# Tuning a nanobody against a bacterial dehydratase

The target was a bacterial 4a-hydroxytetrahydrobiopterin dehydratase.

Target sequence: MTIPEHWTETDHLLTREFTFANFVEAVEFVNNILPLAERAQHHPDIDIYGYKHVRVKLTTHDAGHTVTEKDTALAAEINHLLR

Starting nanobody, numbered sequentially rather than by an antibody scheme: EVQLVESGGGLVQPGGSLTLSCAASGFTIRYNAMAWYRQAPGKKRELVAGIYSIGVPEYMDSVKGRFTISRDNAKNSVYLQMNSLRAEDTAVYYCATATALIPGQGIFENLDLWGQGTLVTVSS

Co-folded model of the target and the binder:
Amino acid sequence: MTIPEHWTETDHLLTREFTFANFVEAVEFVNNILPLAERAQHHPDIDIYGYKHVRVKLTTHDAGHTVTEKDTALAAEINHLLR
Amino acid sequence: EVQLVESGGGLVQPGGSLTLSCAASGFTIRYNAMAWYRQAPGKKRELVAGIYSIGVPEYMDSVKGRFTISRDNAKNSVYLQMNSLRAEDTAVYYCATATALIPGQGIFENLDLWGQGTLVTVSS
């Protein structure tokens, strides 16, 4: 199980922070995550803060709140939304 | 297989109106920001209008109040309503989208899927 580039595993959470040009683009990014999460049937916690920052957190509740391949696979797909 | 096809271009008199359409196939536009660019002869391609997947539009200054971008996700299409047309609006108009985002850069600055374009000529 490989941690995707730019993600950090800490306290049983896989986390990455993203910074966009403004609020509308931060929201646009979150909207792009939606179909990935729905297809995987696995849903991250998402925070939009400071108007342009997005923090995405992944963990698997059914596995006792630990990072699994469901988390690392979705994190990798989220990375593919970016260049 | 994935493509954008523009239509609705033509010859129109100054002060006239024209509606451009962009039909997407091979993907749903629901999760994509969409844009209209134009290129006049001898000029750089320039952003005319963009619309985020959430429906928020943006316009270049010279077209504000005259042009309206809209999206219809059910028809998988984007439109550009052009009113009060001027000779300077003569260009090939392209529909475009980005298949990926670049953090820290505007979404409409790095579009990588383009249609073939439709010619708009504003002349007497």

The structures here were computed, not measured, so read every effect on binding as a prediction.

## CDR2 and the acidic helix

The first step changed Y to D at position 52 of the binder. Y52 lay against target V24, E25 and E28 and hydrogen-bonded to E25. Honestly, the D52 mutant looked like a step backward in the prediction. It could not be placed reliably on the target, perhaps because aspartate gave up the ring and brought a negative charge near two glutamates.

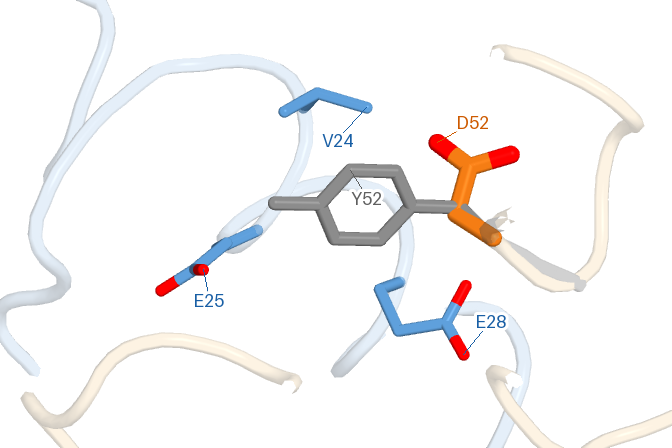
Y to D at position 52, overlaid on the earlier pose, with the old side chain gray, the new one orange, and target V24, E25 and E28 blue. Throughout, dashed lines are the polar contacts of just the one model drawn; the description keeps to bonds found in a majority of the models.

The next step tried Y to N at position 52, replacing the same ring with a neutral amide. This variant's affinity was estimated to be lower than that of the running best, still the starting design. Again no dependable pose emerged, suggesting that lost size and reach mattered even without an added charge.

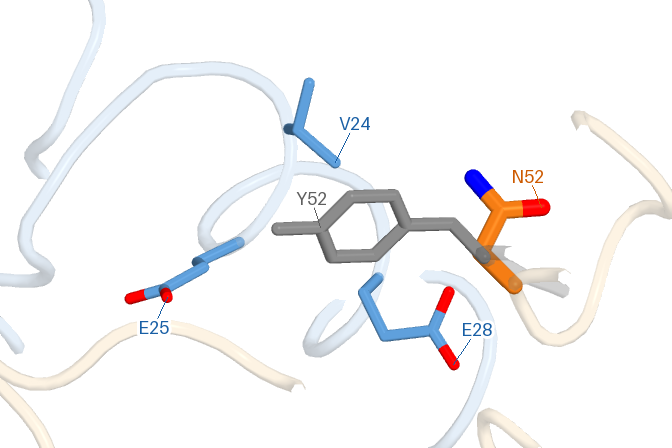
Y to N at position 52, beside target V24, E25 and E28.

## CDR3, from the helix to the target's C-terminus

Then came I to F at position 107, where isoleucine touched target E25 and E28 and its backbone hydrogen-bonded to E25. Against the target, the F107 variant was predicted to perform better than the running best, and it was carried forward. Phenylalanine kept those contacts and also reached target F20, so added aromatic packing was the likely benefit.

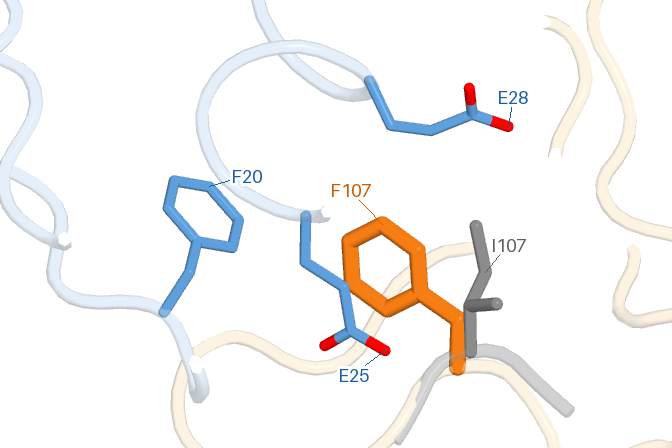
I to F at position 107, with target F20, E25 and E28.

One step combined N to R at position 32, A to S at position 98, and A to G at position 100. Binder N32 grazed target E28, while A98 brushed target R83 and A100 rested against it. Honestly, the modeled triple mutant looked like an improvement, and all three substitutions stayed.

Binder R32 still only grazed target E28, and G100 lightly touched target L81 and R83. That arginine gained a hydrogen bond from binder S98 and packing from binder D112. A better fit around it seemed plausible, but no single substitution could take the credit.

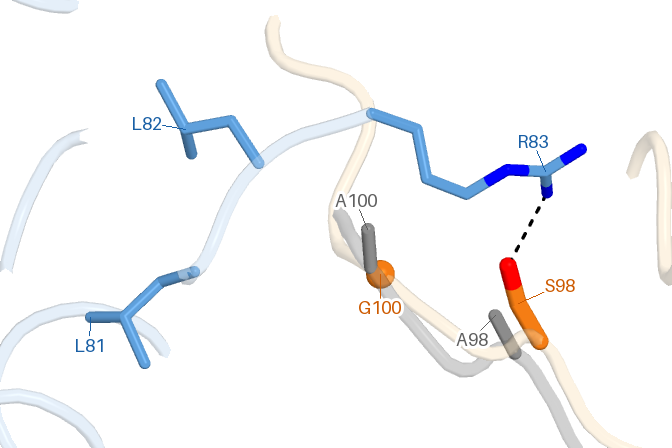
A to G at position 100 and A to S at position 98, with target L81, L82 and R83.

Another combination made R to Y at position 32, L to I at position 101, and F to I at position 107. Binder R32 skimmed target E28, and F107 met target F20, E25 and E28. Binder L101 leaned on target F29 and formed backbone-to-backbone hydrogen bonds with L81 and R83. Against the target, this variant was predicted to perform far worse than the running best. It had no trustworthy pose, and this step alone could not apportion the blame.

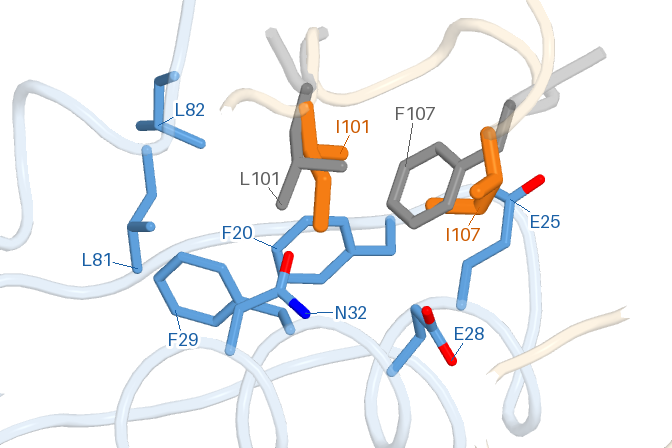
L to I at position 101 and F to I at position 107, with target residues including F20, E25, F29 and L81.

## Side chains facing target E25 and R83

Back in CDR2, Y to M at position 52 replaced the ring that covered target V24, E25 and E28. The M52 variant's affinity was estimated to be far lower than that of the running best. Methionine touched the same residues but lost the hydrogen bond to E25, and binder D112 stopped packing against target R83. Together with the aspartate and asparagine results, this suggested that the site favored tyrosine's pairing of a broad ring with a hydroxyl.

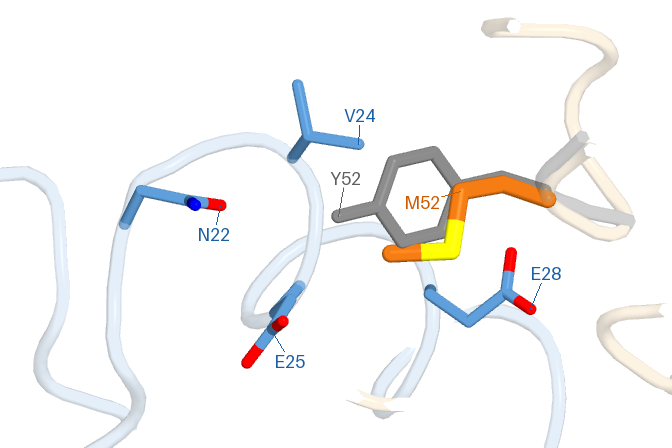
Y to M at position 52, with target N22, V24, E25 and E28.

Next, F to I at position 107 was made alone, exchanging the ring against target F20, E25 and E28 for the original side chain. Honestly, the I107 mutant looked like a large step backward in the model, with no convincing placement. Lost aromatic packing probably contributed, and this substitution could have sufficed to sink the earlier combination. The contacts did not explain why isoleucine had supported a pose in the starting design but not here.

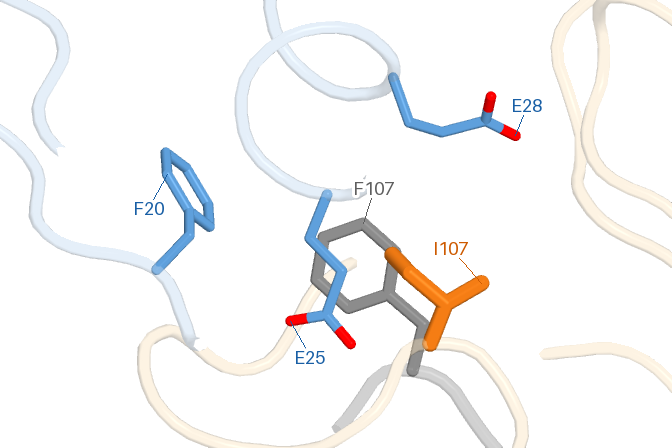
F to I at position 107, next to target F20, E25 and E28.

With G to D at position 100, an acid replaced a glycine that only brushed target L81 and R83. Against the target, the D100 variant was computed to perform far worse than the running best. Aspartate packed against R83 and formed a salt bridge with it, but binder D112 lost both of those interactions. The two acids apparently competed for one arginine, and new contacts from binder S53 and I54 to target N31 and V27 did not compensate.

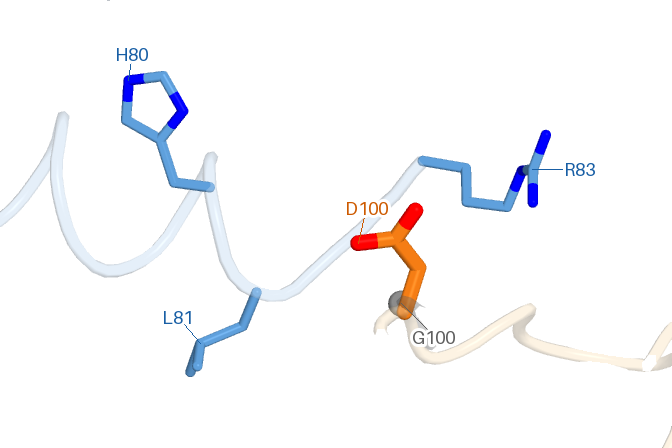
G to D at position 100, with target H80, L81 and R83.

The following step, F to N at position 107, put a small polar group where the ring met target F20, E25 and E28. Its affinity was estimated to be far below that of the running best, and its position on the target was uncertain. Like isoleucine, asparagine probably could not cover the surface that phenylalanine spanned.

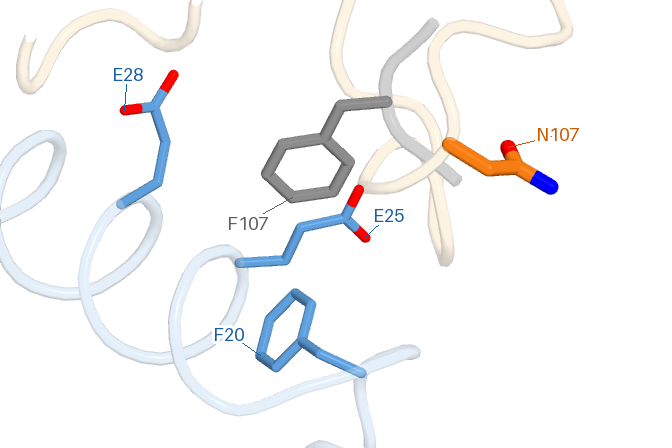
F to N at position 107, overlaid on the earlier pose, with target F20, E25 and E28.

## The loop tips

In CDR3, P to V at position 103 replaced a proline nestled against target F20 and L82. Honestly, the V103 mutant looked like a predicted setback. Valine kept L82 but lost F20, and binder G104 lost its backbone hydrogen bond to target T19. Binder S53, I54 and L101 picked up contacts, yet valine may have been too short to make up for the losses.

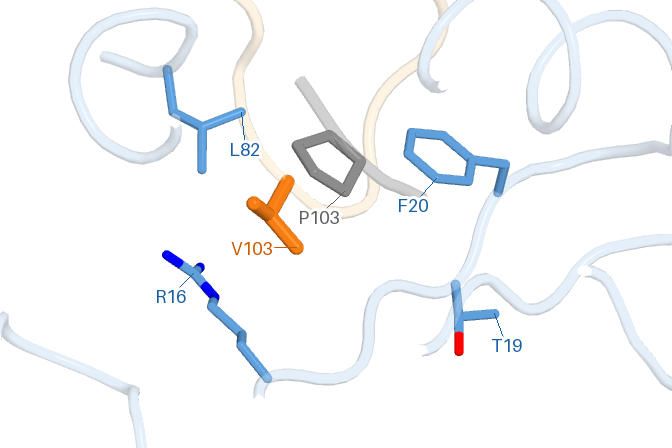
P to V at position 103, with target R16, T19, F20 and L82.

In CDR2, V to I at position 56 lengthened a side chain resting on target V24. The I56 variant's affinity was estimated to be close to that of the running best, so valine stayed. Isoleucine touched the same residue, and its extra carbon apparently found nothing useful to do.

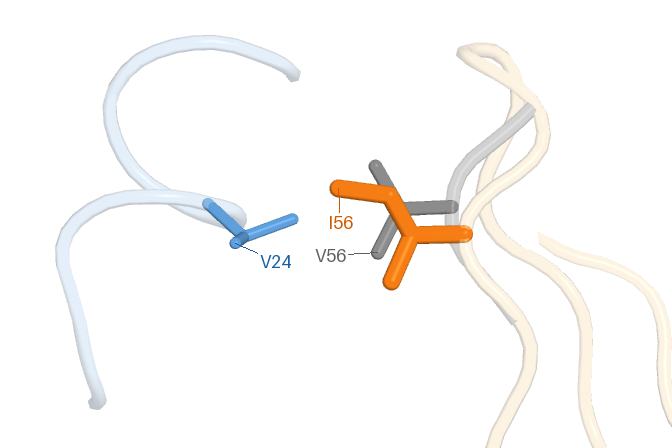
V to I at position 56, beside target V24.

Then Q to G at position 105 removed a side chain from a residue in glancing contact with target A21 and E25. Against the target, the G105 variant was expected to perform worse than the running best. Glycine made no lasting contact, and binder P103 slipped off target F20, although binder Y31, S53 and G100 gained interactions. A more flexible loop was one possible cause.

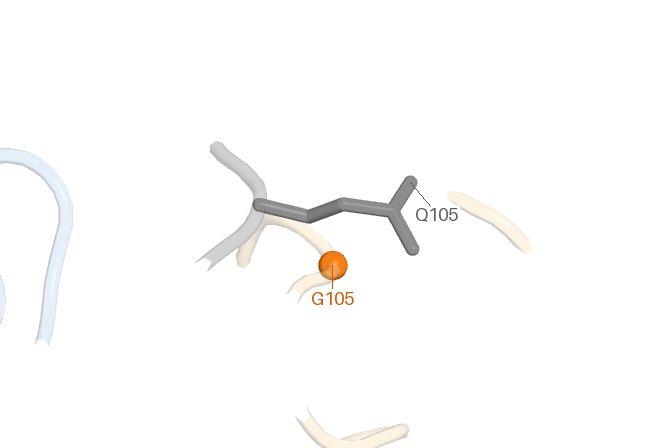
Q to G at position 105, with no target residue near enough to draw.

The substitution of I to Y at position 54 enlarged a residue that only skimmed target V24, V27, E28 and N31. Honestly, the modeled Y54 mutant looked like a step backward. Tyrosine pressed against V24, V27 and E28 and hydrogen-bonded to the V24 backbone, so the contacts did not explain the decline. A busier interface was no guarantee of a better prediction.

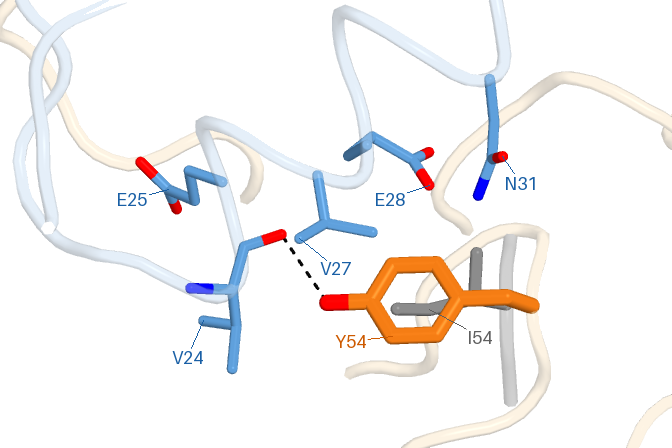
I to Y at position 54, with target V24, E25, V27, E28 and N31.

Next was P to L at position 103, again replacing the proline against target F20 and L82. This variant's affinity was estimated to be higher than that of the running best, and it took over. Leucine kept both contacts and added target F18. Binder L101 also reached target F20, while binder S53 and I54 engaged target N31 and V27.

As with valine, the backbone bond from binder G104 to target T19 disappeared. Valine had also brought the same CDR2 gains, so leucine's longer reach into the hydrophobic patch was the likely difference.

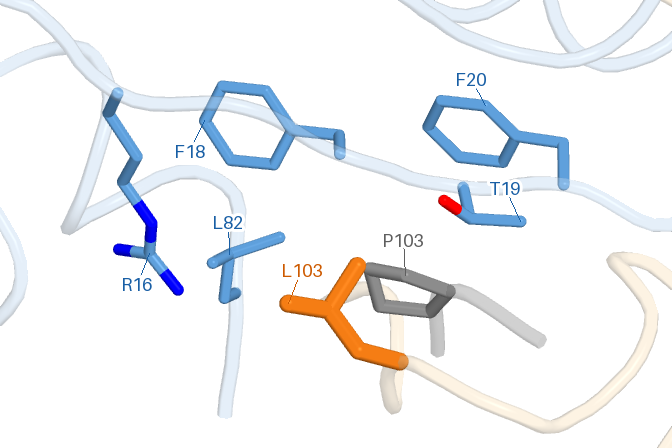
P to L at position 103, with target R16, F18, T19, F20 and L82.

## Charges in and around the interface

Changing Q to D at position 105 introduced an acid where glutamine now had no persistent target contact. Against the target, the D105 variant was predicted to perform far worse than the running best. No reliable pose was available to show why. Since glycine had also hurt, glutamine may have helped the loop hold its shape.

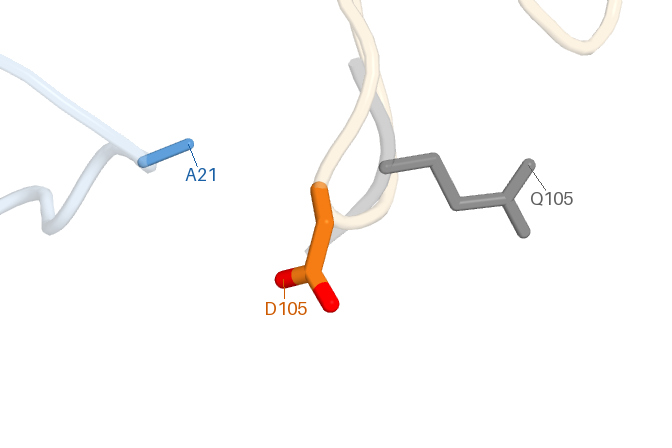
Q to D at position 105, overlaid on the earlier pose, near target A21.

The next step, E to K at position 58, reversed the charge of another binder residue without a regular partner on the target. Honestly, the K58 mutant looked like a predicted improvement, and it became the running best. Lysine made no stable contact either, so direct interactions offered no explanation. Longer-range attraction to the target's acidic helix was a possibility.

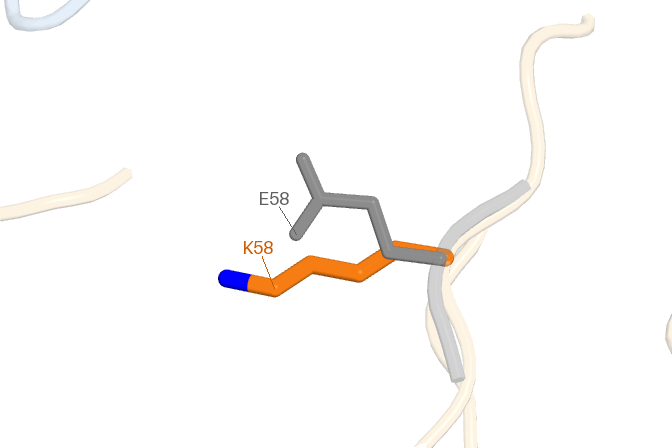
E to K at position 58, with no target residue close enough to show.

On this background, Q to D at position 105 was tried again, with glutamine still making no consistent target contact. The variant's affinity was estimated to be far lower than that of the running best. Aspartate found no steady partner, and binder L101 lost its packing against target F20. That fitted an indirect effect on the loop, possibly compounded by repulsion from target E25.

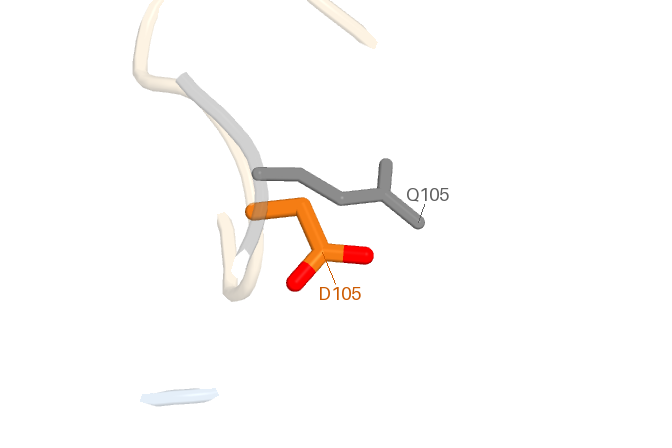
Q to D at position 105, with no target residue within drawing range.

A further step combined S to R at position 53, F to M at position 107, and D to Y at position 112. Binder S53 hydrogen-bonded to target E28 and N31, F107 lay across target F20, E25, E28 and F29, and D112 formed a salt bridge with target R83. Against the target, this variant was predicted to perform far worse than the running best. It had no credible pose, and because three well-connected residues changed together, their effects could not be separated.

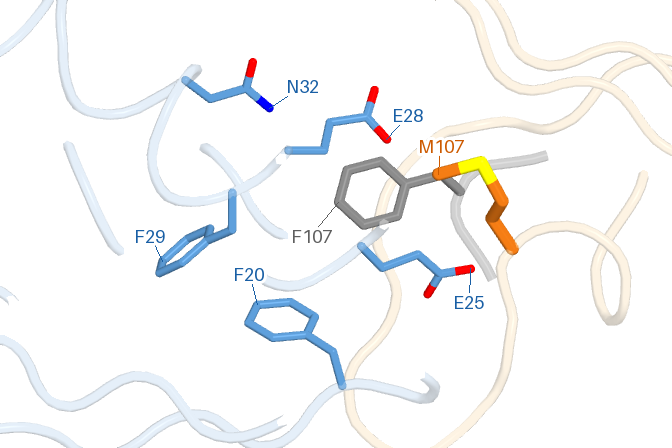
F to M at position 107, with target F20, E25, E28, F29 and N32.

## The whole interface

The overall best was the design that gained K58, which already carried R32, S98, G100, L103 and F107. It was predicted to be far better than the starting nanobody, and its interface was modeled with confidence.

Final sequence: EVQLVESGGGLVQPGGSLTLSCAASGFTIRYRAMAWYRQAPGKKRELVAGIYSIGVPKYMDSVKGRFTISRDNAKNSVYLQMNSLRAEDTAVYYCATSTGLILGQGFFENLDLWGQGTLVTVSS

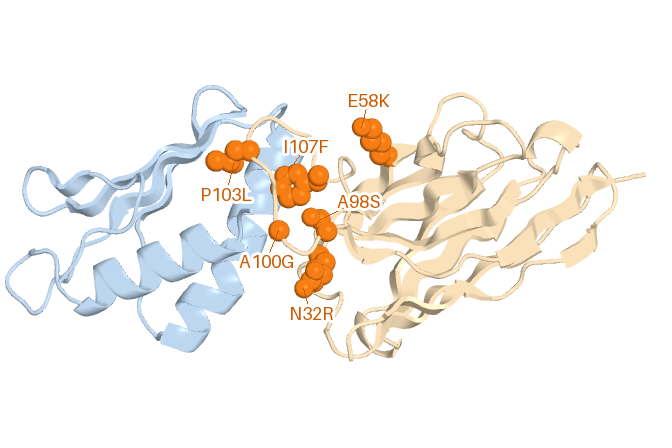
The whole final complex, with the target pale blue, the binder pale orange, and side chains that differ from the start as orange spheres.

Along the target's acidic helix, the predictions favored two aromatic binder residues: tyrosine at 52, packing while hydrogen-bonding to target E25, and phenylalanine at 107, spanning the helix and target F20. At 103, they preferred leucine, a hydrophobic side chain long enough to reach target F18 as well as L82.

At the target's C-terminus, the favored design surrounded R83 with small binder residues at 98 and 100 and a salt-bridging aspartate at 112. Binder L101 added backbone hydrogen bonds there, while S53 bonded to the helix. Positions 53, 98, 101 and 112 were only changed in combinations, so their individual preferences remained uncertain.

Away from direct contact, the predictions favored lysine over glutamate at 58 and keeping glutamine at 105, while valine and isoleucine served about equally at 56. They argued against the nonaromatic replacements tried at 52 and 107, tyrosine at 54, valine at 103, glycine or aspartate at 105, and a second acid for target R83 at binder position 100.